# Fitting a nanobody to a bromodomain surface

The surface this nanobody covers on its target, a bromodomain-containing protein from Bilateria, is made of loops and a short stretch of helix. It offers aromatic and aliphatic side chains, along with a histidine and charged residues. Every structure and binding verdict here is a prediction from a modelled interface, not a measurement.

The target sequence is: MLNLLGEMECHEHAWPFLVPVNTKQFPQYRKVIKSPMDLSTIKRKLQDSSYKCKEEFAQDVRLIFSNCEEFNEDYSPVGRAGHTMRQFFELKWNQTEQ

The starting nanobody is: QVQLVESGGGLVQSGDSLRLSCTASGRISSFPVMGWYRQAPGKRRELVADIWSSGETYYADSVKGRFTISRDNTKDTVYLQMNSLKPEDTAVYYCNAIGEIPYEYYWGKGTQVTVSS

The predicted pose of the binder on its target:
């Protein structure tokens, strides 16, 4: 899980998802997205042993991309980045799951 | 404070070319994505093209093969070369840049492009 998270953080399309959205600067985001998630938060939860199983980790990763789809149009730069990162995650996840 | 200034719009005939410029405060490479949107009367603003700091480009299907987005590394300027213009390309064209902070969007004031038949 930590290795996969590191690969995601290093991906060239990961930049929209590296840190939490600043809802003080962008309050419209808080009005639309009820459960924010980002890669830095997932990393902290891994380091704090907050996940009971790998499925809880995957749920948080998928939440990043669901939030991205909800807030962004698919053709937008951030929307496309979200689709690319989801495909990257699911491919790597399936390779480690079976 | 990022300021984006578009130029190069105008009135042209079908089949002509135009080159739009967008000059930004700061370096182009400091923005993960820069791009061009357009809005025709009565329509929603739509993405035309963007260019990523990695050099990756994206084009809307309606302009693919006719438009080219590029940047000048010696200036803070991004260009849109528009060839084989059609009346359907008539719109206000807006420069867009996305900052380092998620959803930190910057917009230019727009430049009019009018293509007569």
């Amino acid at each position: 899980m930590l290795n996969l998270l590191g690969e995601m953080e290093c991906h060239e399309h990961a930049w929209p998802f590296l840190v939490p959205v600043n809802t003080k600067q962008f309050p419209q985001y808080r009005k639309v997205i009820k459960s924010p998630m980002d890669l830095s938060t997932i990393k902290r939860k891994l380091q704090d042993s907050s996940y009971k199983c790998k499925e809880e980790f995957a749920q948080d990763v998928r939440l990043i991309f669901s939030n991205c789809e909800e807030f962004n149009e698919d053709y937008s730069p951030v929307g496309r980045a979200g689709h690319t990162m989801r495909q990257f995650f699911e491919l790597k996840w399936n390779q480690t799951e079976q | 404070q990022v300021q984006l200034v578009e130029s190069g719009g105008g009135l042209v005939q079908s089949g002509d070319s135009l080159r739009l410029s967008c000059t930004a405060s700061g370096r182009i490479s400091s923005f993960p994505v820069m791009g061009w949107y357009r809005q025709a009367p009565g329509k929603r603003r739509e993405l035309v093209a963007d260019i990523w700091s990695s050099g990756e480009t994206y084009y809307a299907d309606s302009v693919k093969g006719r438009f080219t987005i590029s940047r000048d590394n010696t200036k803070d300027t991004v260009y849109l070369q528009m060839n084989s213009l059609k009346p359907e390309d008539t719109a206000v064209y807006y420069c867009n840049a996305i900052g380092e902070i998620p959803y930190e969007y910057y917009w230019g004031k727009g430049t009019q492009v009018t293509v007569s038949s």

Numbering runs sequentially along each chain rather than following an antibody scheme. Each variant is built on the current lead, the best design so far, which at first is the starting nanobody.

## S54G + G99A + E104Q

Binder S54 in CDR2 grazes target E12, while G99 and E104 in CDR3 graze target W15 and F26, respectively. What do these substitutions do to affinity? They are predicted to reduce it.

Q104 now rests against target Q25, and other CDR3 contacts form, but binder Y103 loses target V21, Y29 and F71. The new contacts may not repay that lost packing.

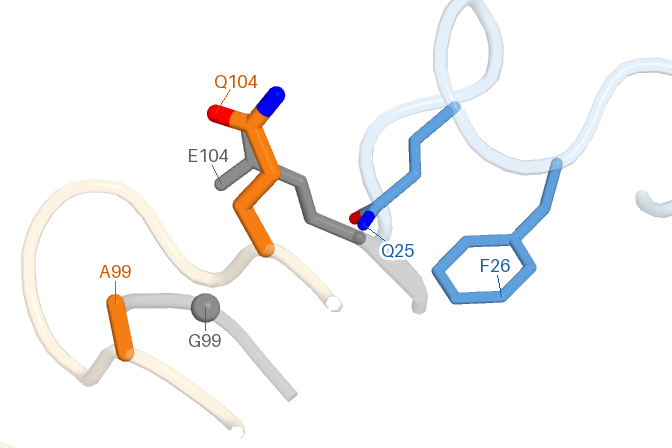
E104Q and G99A near target Q25 and F26, with old side chains gray, new ones orange and target residues blue. These views use one predicted model apiece and draw its polar contacts as dashes; some don't hold up in repeat predictions, and the text doesn't count them.

## E56S + G99M + E104L

Binder E56 in CDR2 hydrogen-bonds to target H13 but lies near the like charge of target E12, while G99 and E104 make only glancing contact. Would this variant be a step backward? Yes, predicted binding worsens.

S56 sheds both the repulsion and the hydrogen bond. M99 and L104 hardly reach the target, so their hydrophobic surface probably earns little.

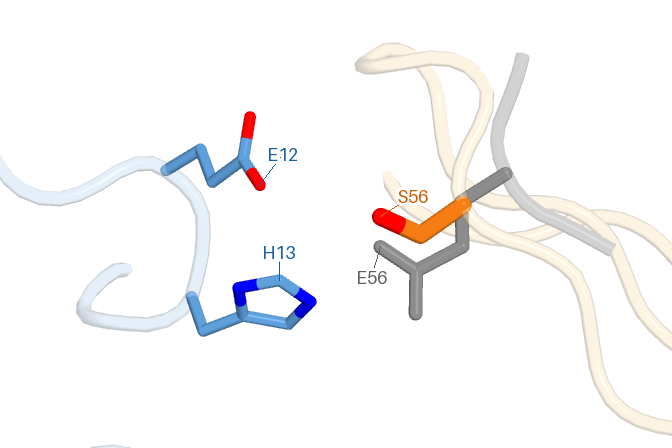
E56S beside target E12 and H13.

## Y58M + I98F

Binder Y58 lies against target R80, and binder I98 against target W15 and P77. How does replacing them affect recognition? In the model, it suffers.

Both new residues keep those partners, and F98 adds target V78, so the contacts do not explain the decline.

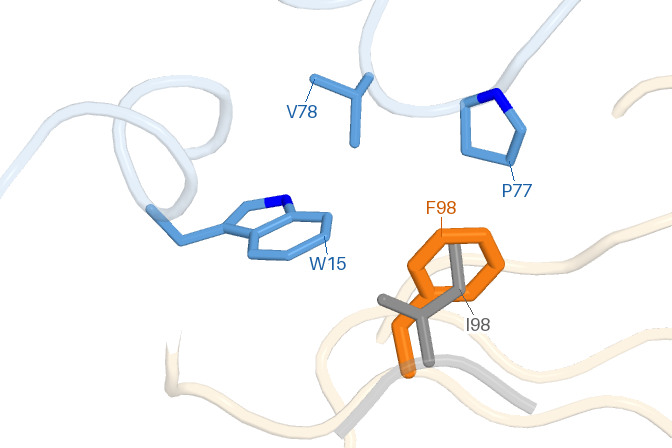
I98F with target W15, P77 and V78.

## P32H + W52E

Binder P32 in CDR1 touches target W15, and W52 in CDR2 spreads over target H13, W15, P77 and A81. Does the variant hold on as well as before? Yes, it is predicted to hold on better, and it becomes the current lead.

H32 stays on target W15. E52 trades broad packing for a hydrogen bond to target H13, despite the negative charge of target E12 nearby. A polar partner may suit that histidine, though either substitution could supply the gain.

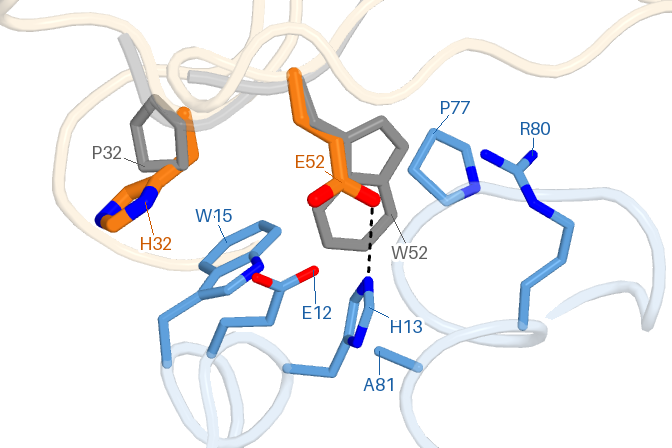
W52E and P32H with target E12, H13, W15, P77, R80 and A81.

## E56M + Y103R

Binder E56 hydrogen-bonds to target H13. Binder Y103 nestles among target V21, F26, Y29, F71 and V78 and hydrogen-bonds to target N72. What happens to affinity when both are replaced? The prediction is that it falls.

M56 only brushes target H13, and R103 moves to the backbone of target W15 and P16. Its hydrogen bonds there probably cannot offset the lost contacts.

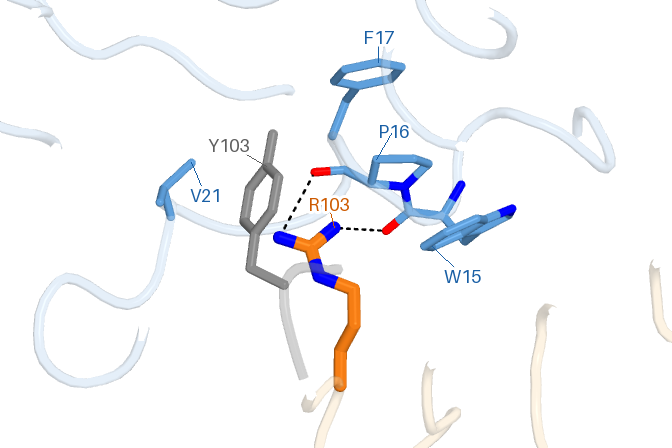
Y103R near target W15, P16, F17 and V21, with the old binder laid onto the new pose.

## P102V + Y103A

Binder P102 sits on target P16, and Y103 occupies its largely hydrophobic pocket. Would changing them set the binder back? Yes, computed binding worsens sharply.

V102 reaches target P16 and V78, but A103 retains only target F26. A methyl group presumably leaves most of the pocket empty.

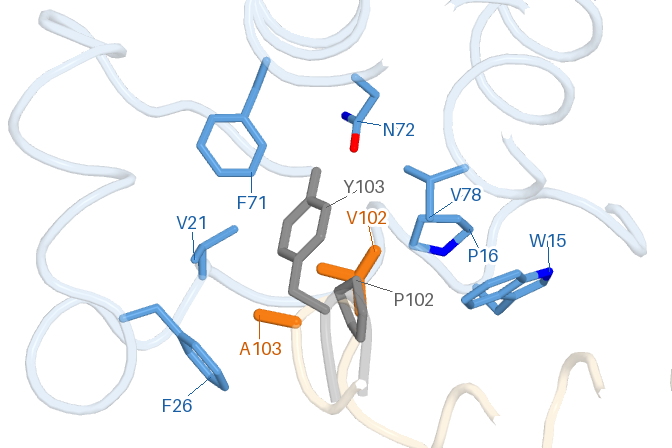
Y103A and P102V with target W15, P16, V21, F26, F71, N72 and V78.

## I101V + Y103R + Y105D

On either side of the pocket-filling Y103, binder I101 meets target F26 and binder Y105 skims target N72 and V78. How does recognition respond to this trio? It is predicted to suffer badly.

V101 has no lasting contact, R103 keeps only target F26, and D105 merely brushes that ring. CDR3 appears to lose its hydrophobic grip without finding another.

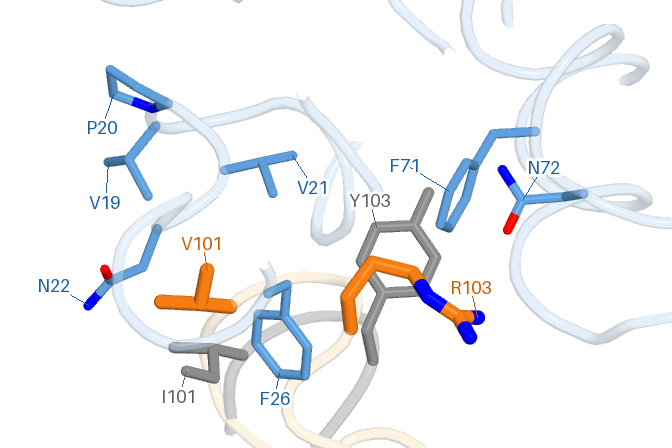
Y103R and I101V with target V19, P20, V21, N22, F26, F71 and N72.

## D50S + E52I

In CDR2, D50 forms a salt bridge with target R80, and E52 hydrogen-bonds to target H13. Does the binder hold on as well without these acids? No, its modelled hold is far weaker.

S50 and I52 only graze those partners. Losing both polar links is the likely cause.

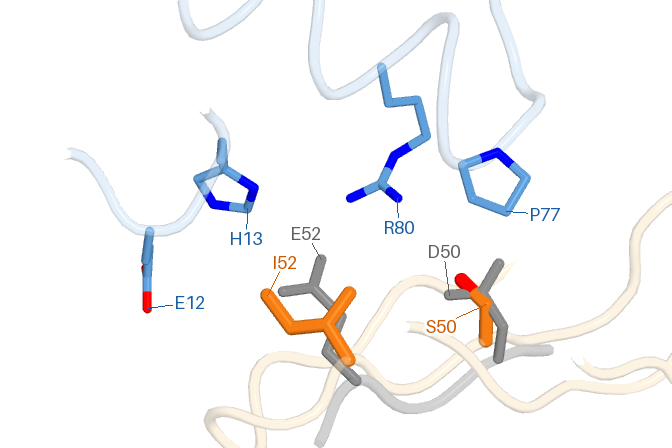
E52I and D50S with target E12, H13, P77 and R80.

## D50Y + I101Q + Y103Q

Binder D50 pairs with target R80, I101 leans on target F26, and Y103 fills the pocket. What does this combination do to affinity? Predicted affinity drops.

Y50 contacts target P77 and hydrogen-bonds to target R80, perhaps partly replacing the salt bridge. Q101 keeps target F26, but Q103 holds only target V21 and F26, which suggests an underfilled pocket.

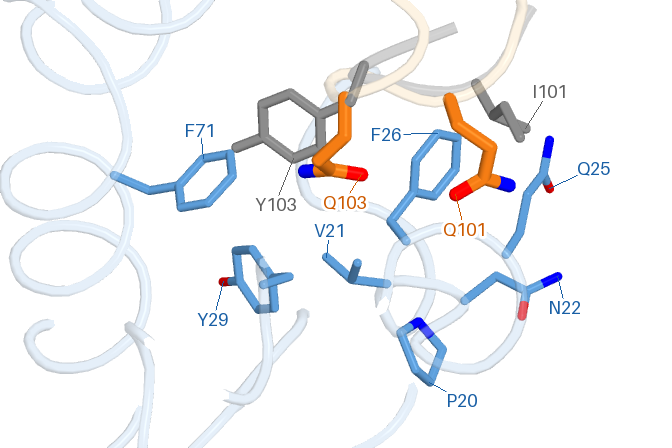
Y103Q and I101Q with target P20, V21, N22, Q25, F26, Y29 and F71.

## S53R + Y103P

Binder S53 has no persistent target contact, whereas Y103 has its pocket and its hydrogen bond to target N72. Would this pair be a step backward? No, it is a predicted step forward, and the variant becomes the current lead.

The pose shifts. P103 settles on target W15, and binder I101 moves from target F26 to L18 and V19. Binder E52 gains a salt bridge to target R80, while binder E56 loses its bond to target H13.

Proline restricts the backbone and may favor a loop shape that works without the pocket. R53 makes no steady contact, but could contribute indirectly.

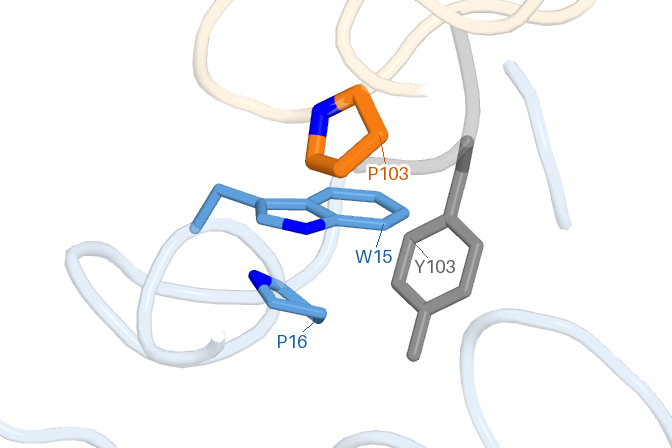
Y103P near target W15 and P16, with the old binder laid onto the new pose.

## D50G + S54E

Binder D50 still bridges to target R80, and S54 lightly touches target E12. What is the effect on recognition? It is expected to suffer greatly.

The model finds no reliable placement, so the new contacts are unknown. Removing the bridge and placing an acid near target E12 are both plausible costs.

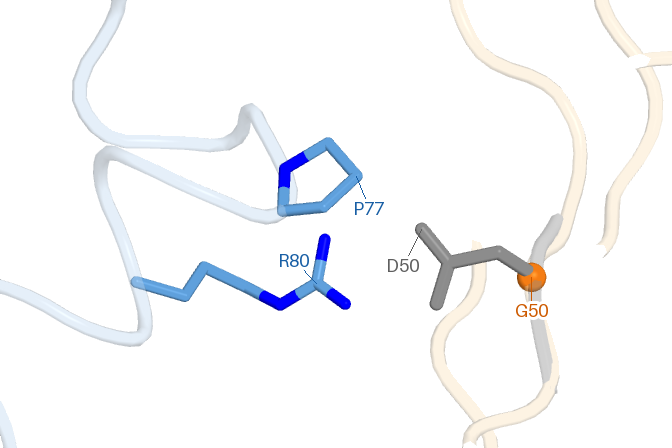
D50G near target P77 and R80, with the variant laid onto the earlier design's pose.

## D50E + Y58A

Binder D50 and Y58 both engage target R80, and Y58 also rests on target Y75. Does this variant keep the lead's grip? No, it is predicted to hold on far less well.

Again the pose is too uncertain to read. Keeping the charge is not enough here, perhaps because glutamate is too long or the tyrosine ring is missed.

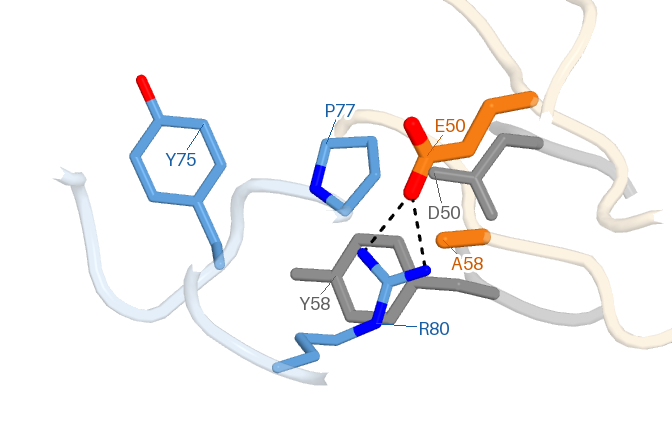
D50E and Y58A with target Y75, P77 and R80.

## I98V + P103F

Binder I98 contacts target W15 and P77, and P103 shares that tryptophan. Which way does affinity move? It goes down in the prediction.

V98 loses target P77. The pose shifts as F103 enters the pocket that tyrosine occupied, and binder I101 leaves target L18 and V19 for F26. Refilling the pocket seems not to cover these losses.

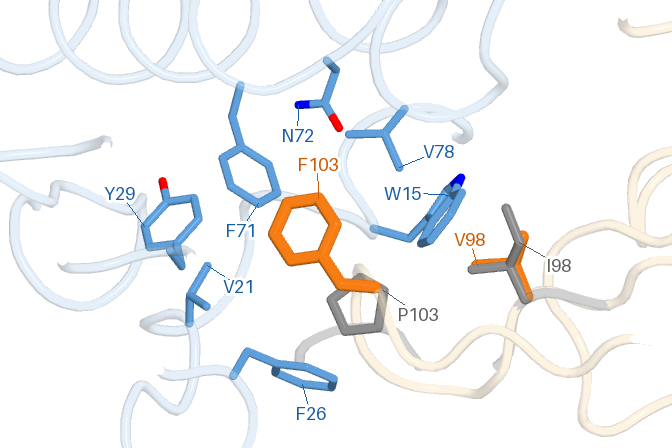
P103F and I98V with target W15, V21, F26, Y29, F71, N72 and V78, with the old binder laid onto the new pose.

## S54T + E56D + P103T

Binder S54 and E56 lie near target E12, and P103 rests on target W15. Would these substitutions be a setback? Yes, modelled binding is much worse.

T54 still grazes target E12, and D56 preserves the repulsion. T103 moves to target F26, while binder I101 and P102 leave the target's L18 and V19 patch, possibly because the loop lacks proline's constraint.

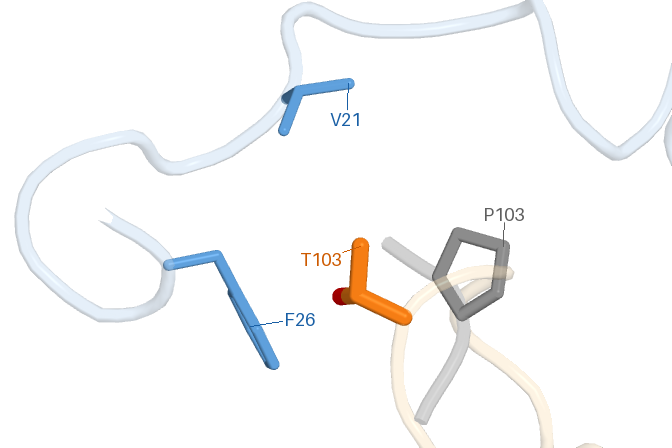
P103T near target V21 and F26, with the old binder laid onto the new pose.

## M34I + E100G + E104Q

Binder M34 in CDR1 and E100 in CDR3 have no stable target contact, and E104 skims target N22 and Q25. How does recognition fare? It improves in the model, making this variant the current lead.

I34 and G100 still lack steady contacts and Q104 just grazes target Q25, so direct contacts offer little explanation. Reduced negative charge or altered loop geometry might help.

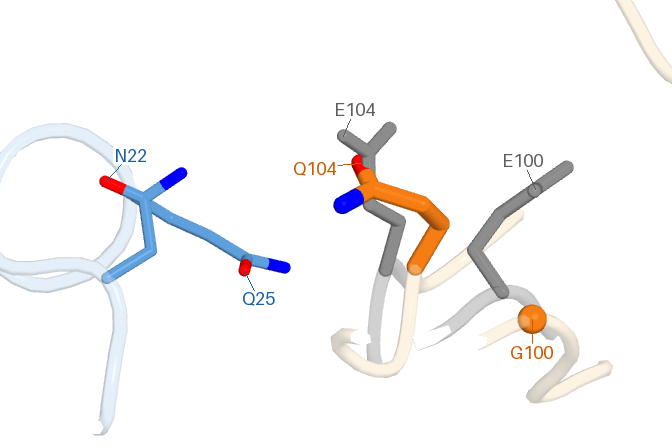
E104Q and E100G with target N22 and Q25.

## V33L + P103T

Binder V33 touches target W15 and P77. In this lead, P103 lies on target W15 and has a backbone hydrogen bond to target Q25. Does the variant hold on equally well? No, its predicted hold is weaker.

L33 keeps only target P77, T103 keeps only target W15, and binder E52 loses its bridge to target R80. These modest changes may disturb the fit across the interface.

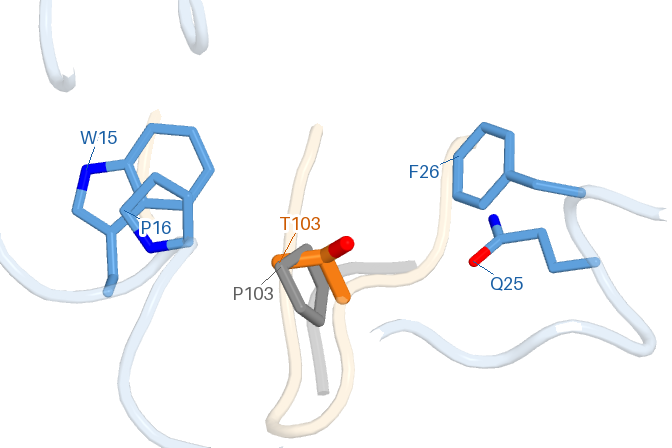
P103T with target W15, P16, Q25 and F26.

## H32V + I98M + P103F

Binder H32, I98 and P103 all press on target W15, with I98 also reaching target P77 and P103 bonding to target Q25. What does exchanging them do to affinity? It lowers the computed affinity.

Those contacts survive, and F103 adds target F26. The cost probably lies elsewhere, since binder E52 loses its bridge to target R80 and binder I101 leaves target L18 and V19.

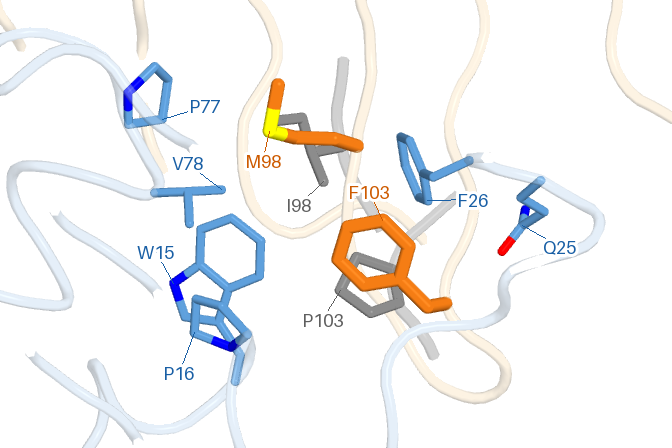
P103F and I98M with target W15, P16, Q25, F26, P77 and V78.

## P32H + M34I + W52E + S53R + E100G + Y103P + E104Q

The best design overall carries these substitutions. Its interface is modelled with confidence, and it is predicted to bind far better than the starting nanobody.

Its sequence is: QVQLVESGGGLVQSGDSLRLSCTASGRISSFHVIGWYRQAPGKRRELVADIERSGETYYADSVKGRFTISRDNTKDTVYLQMNSLKPEDTAVYYCNAIGGIPPQYYWGKGTQVTVSS

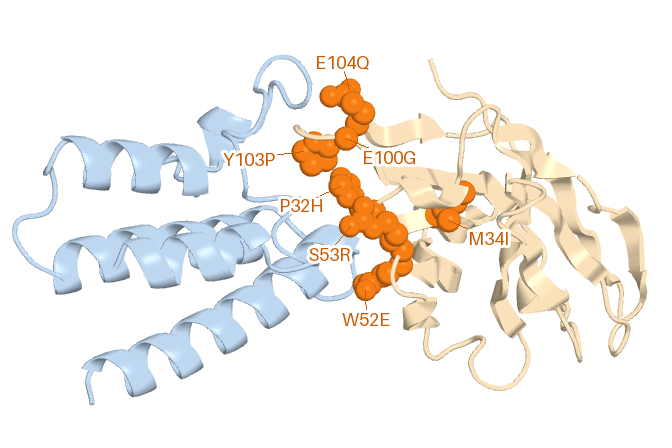
The whole final complex, with the target pale blue, the binder pale orange and side chains that differ from the start as orange spheres.

## What this target wants from a binder

The predictions favor acidic side chains facing target R80: aspartate at binder position 50 and glutamate at 52, which also hydrogen-bonds to target H13. Binder Y58 adds an aromatic ring against target Y75 and R80. From the binder's framework, L47 meets target Y75 and R44 forms a salt bridge with target E73, though no variant tests either.

They also favor close packing around target W15, supplied by binder H32, the branched V33 and I98, and P103. Proline at 103 accompanies the preferred pose, in which hydrophobic binder I101 and P102 cover the target's L18 and V19 patch and binder Y105 meets target F26.

The predictions disfavor variants that replace binder D50, I98 or P103, or that empty the tyrosine pocket without finding comparable contacts elsewhere. Because every variant combines substitutions, these preferences describe residues working together, and the share of any single one remains an inference.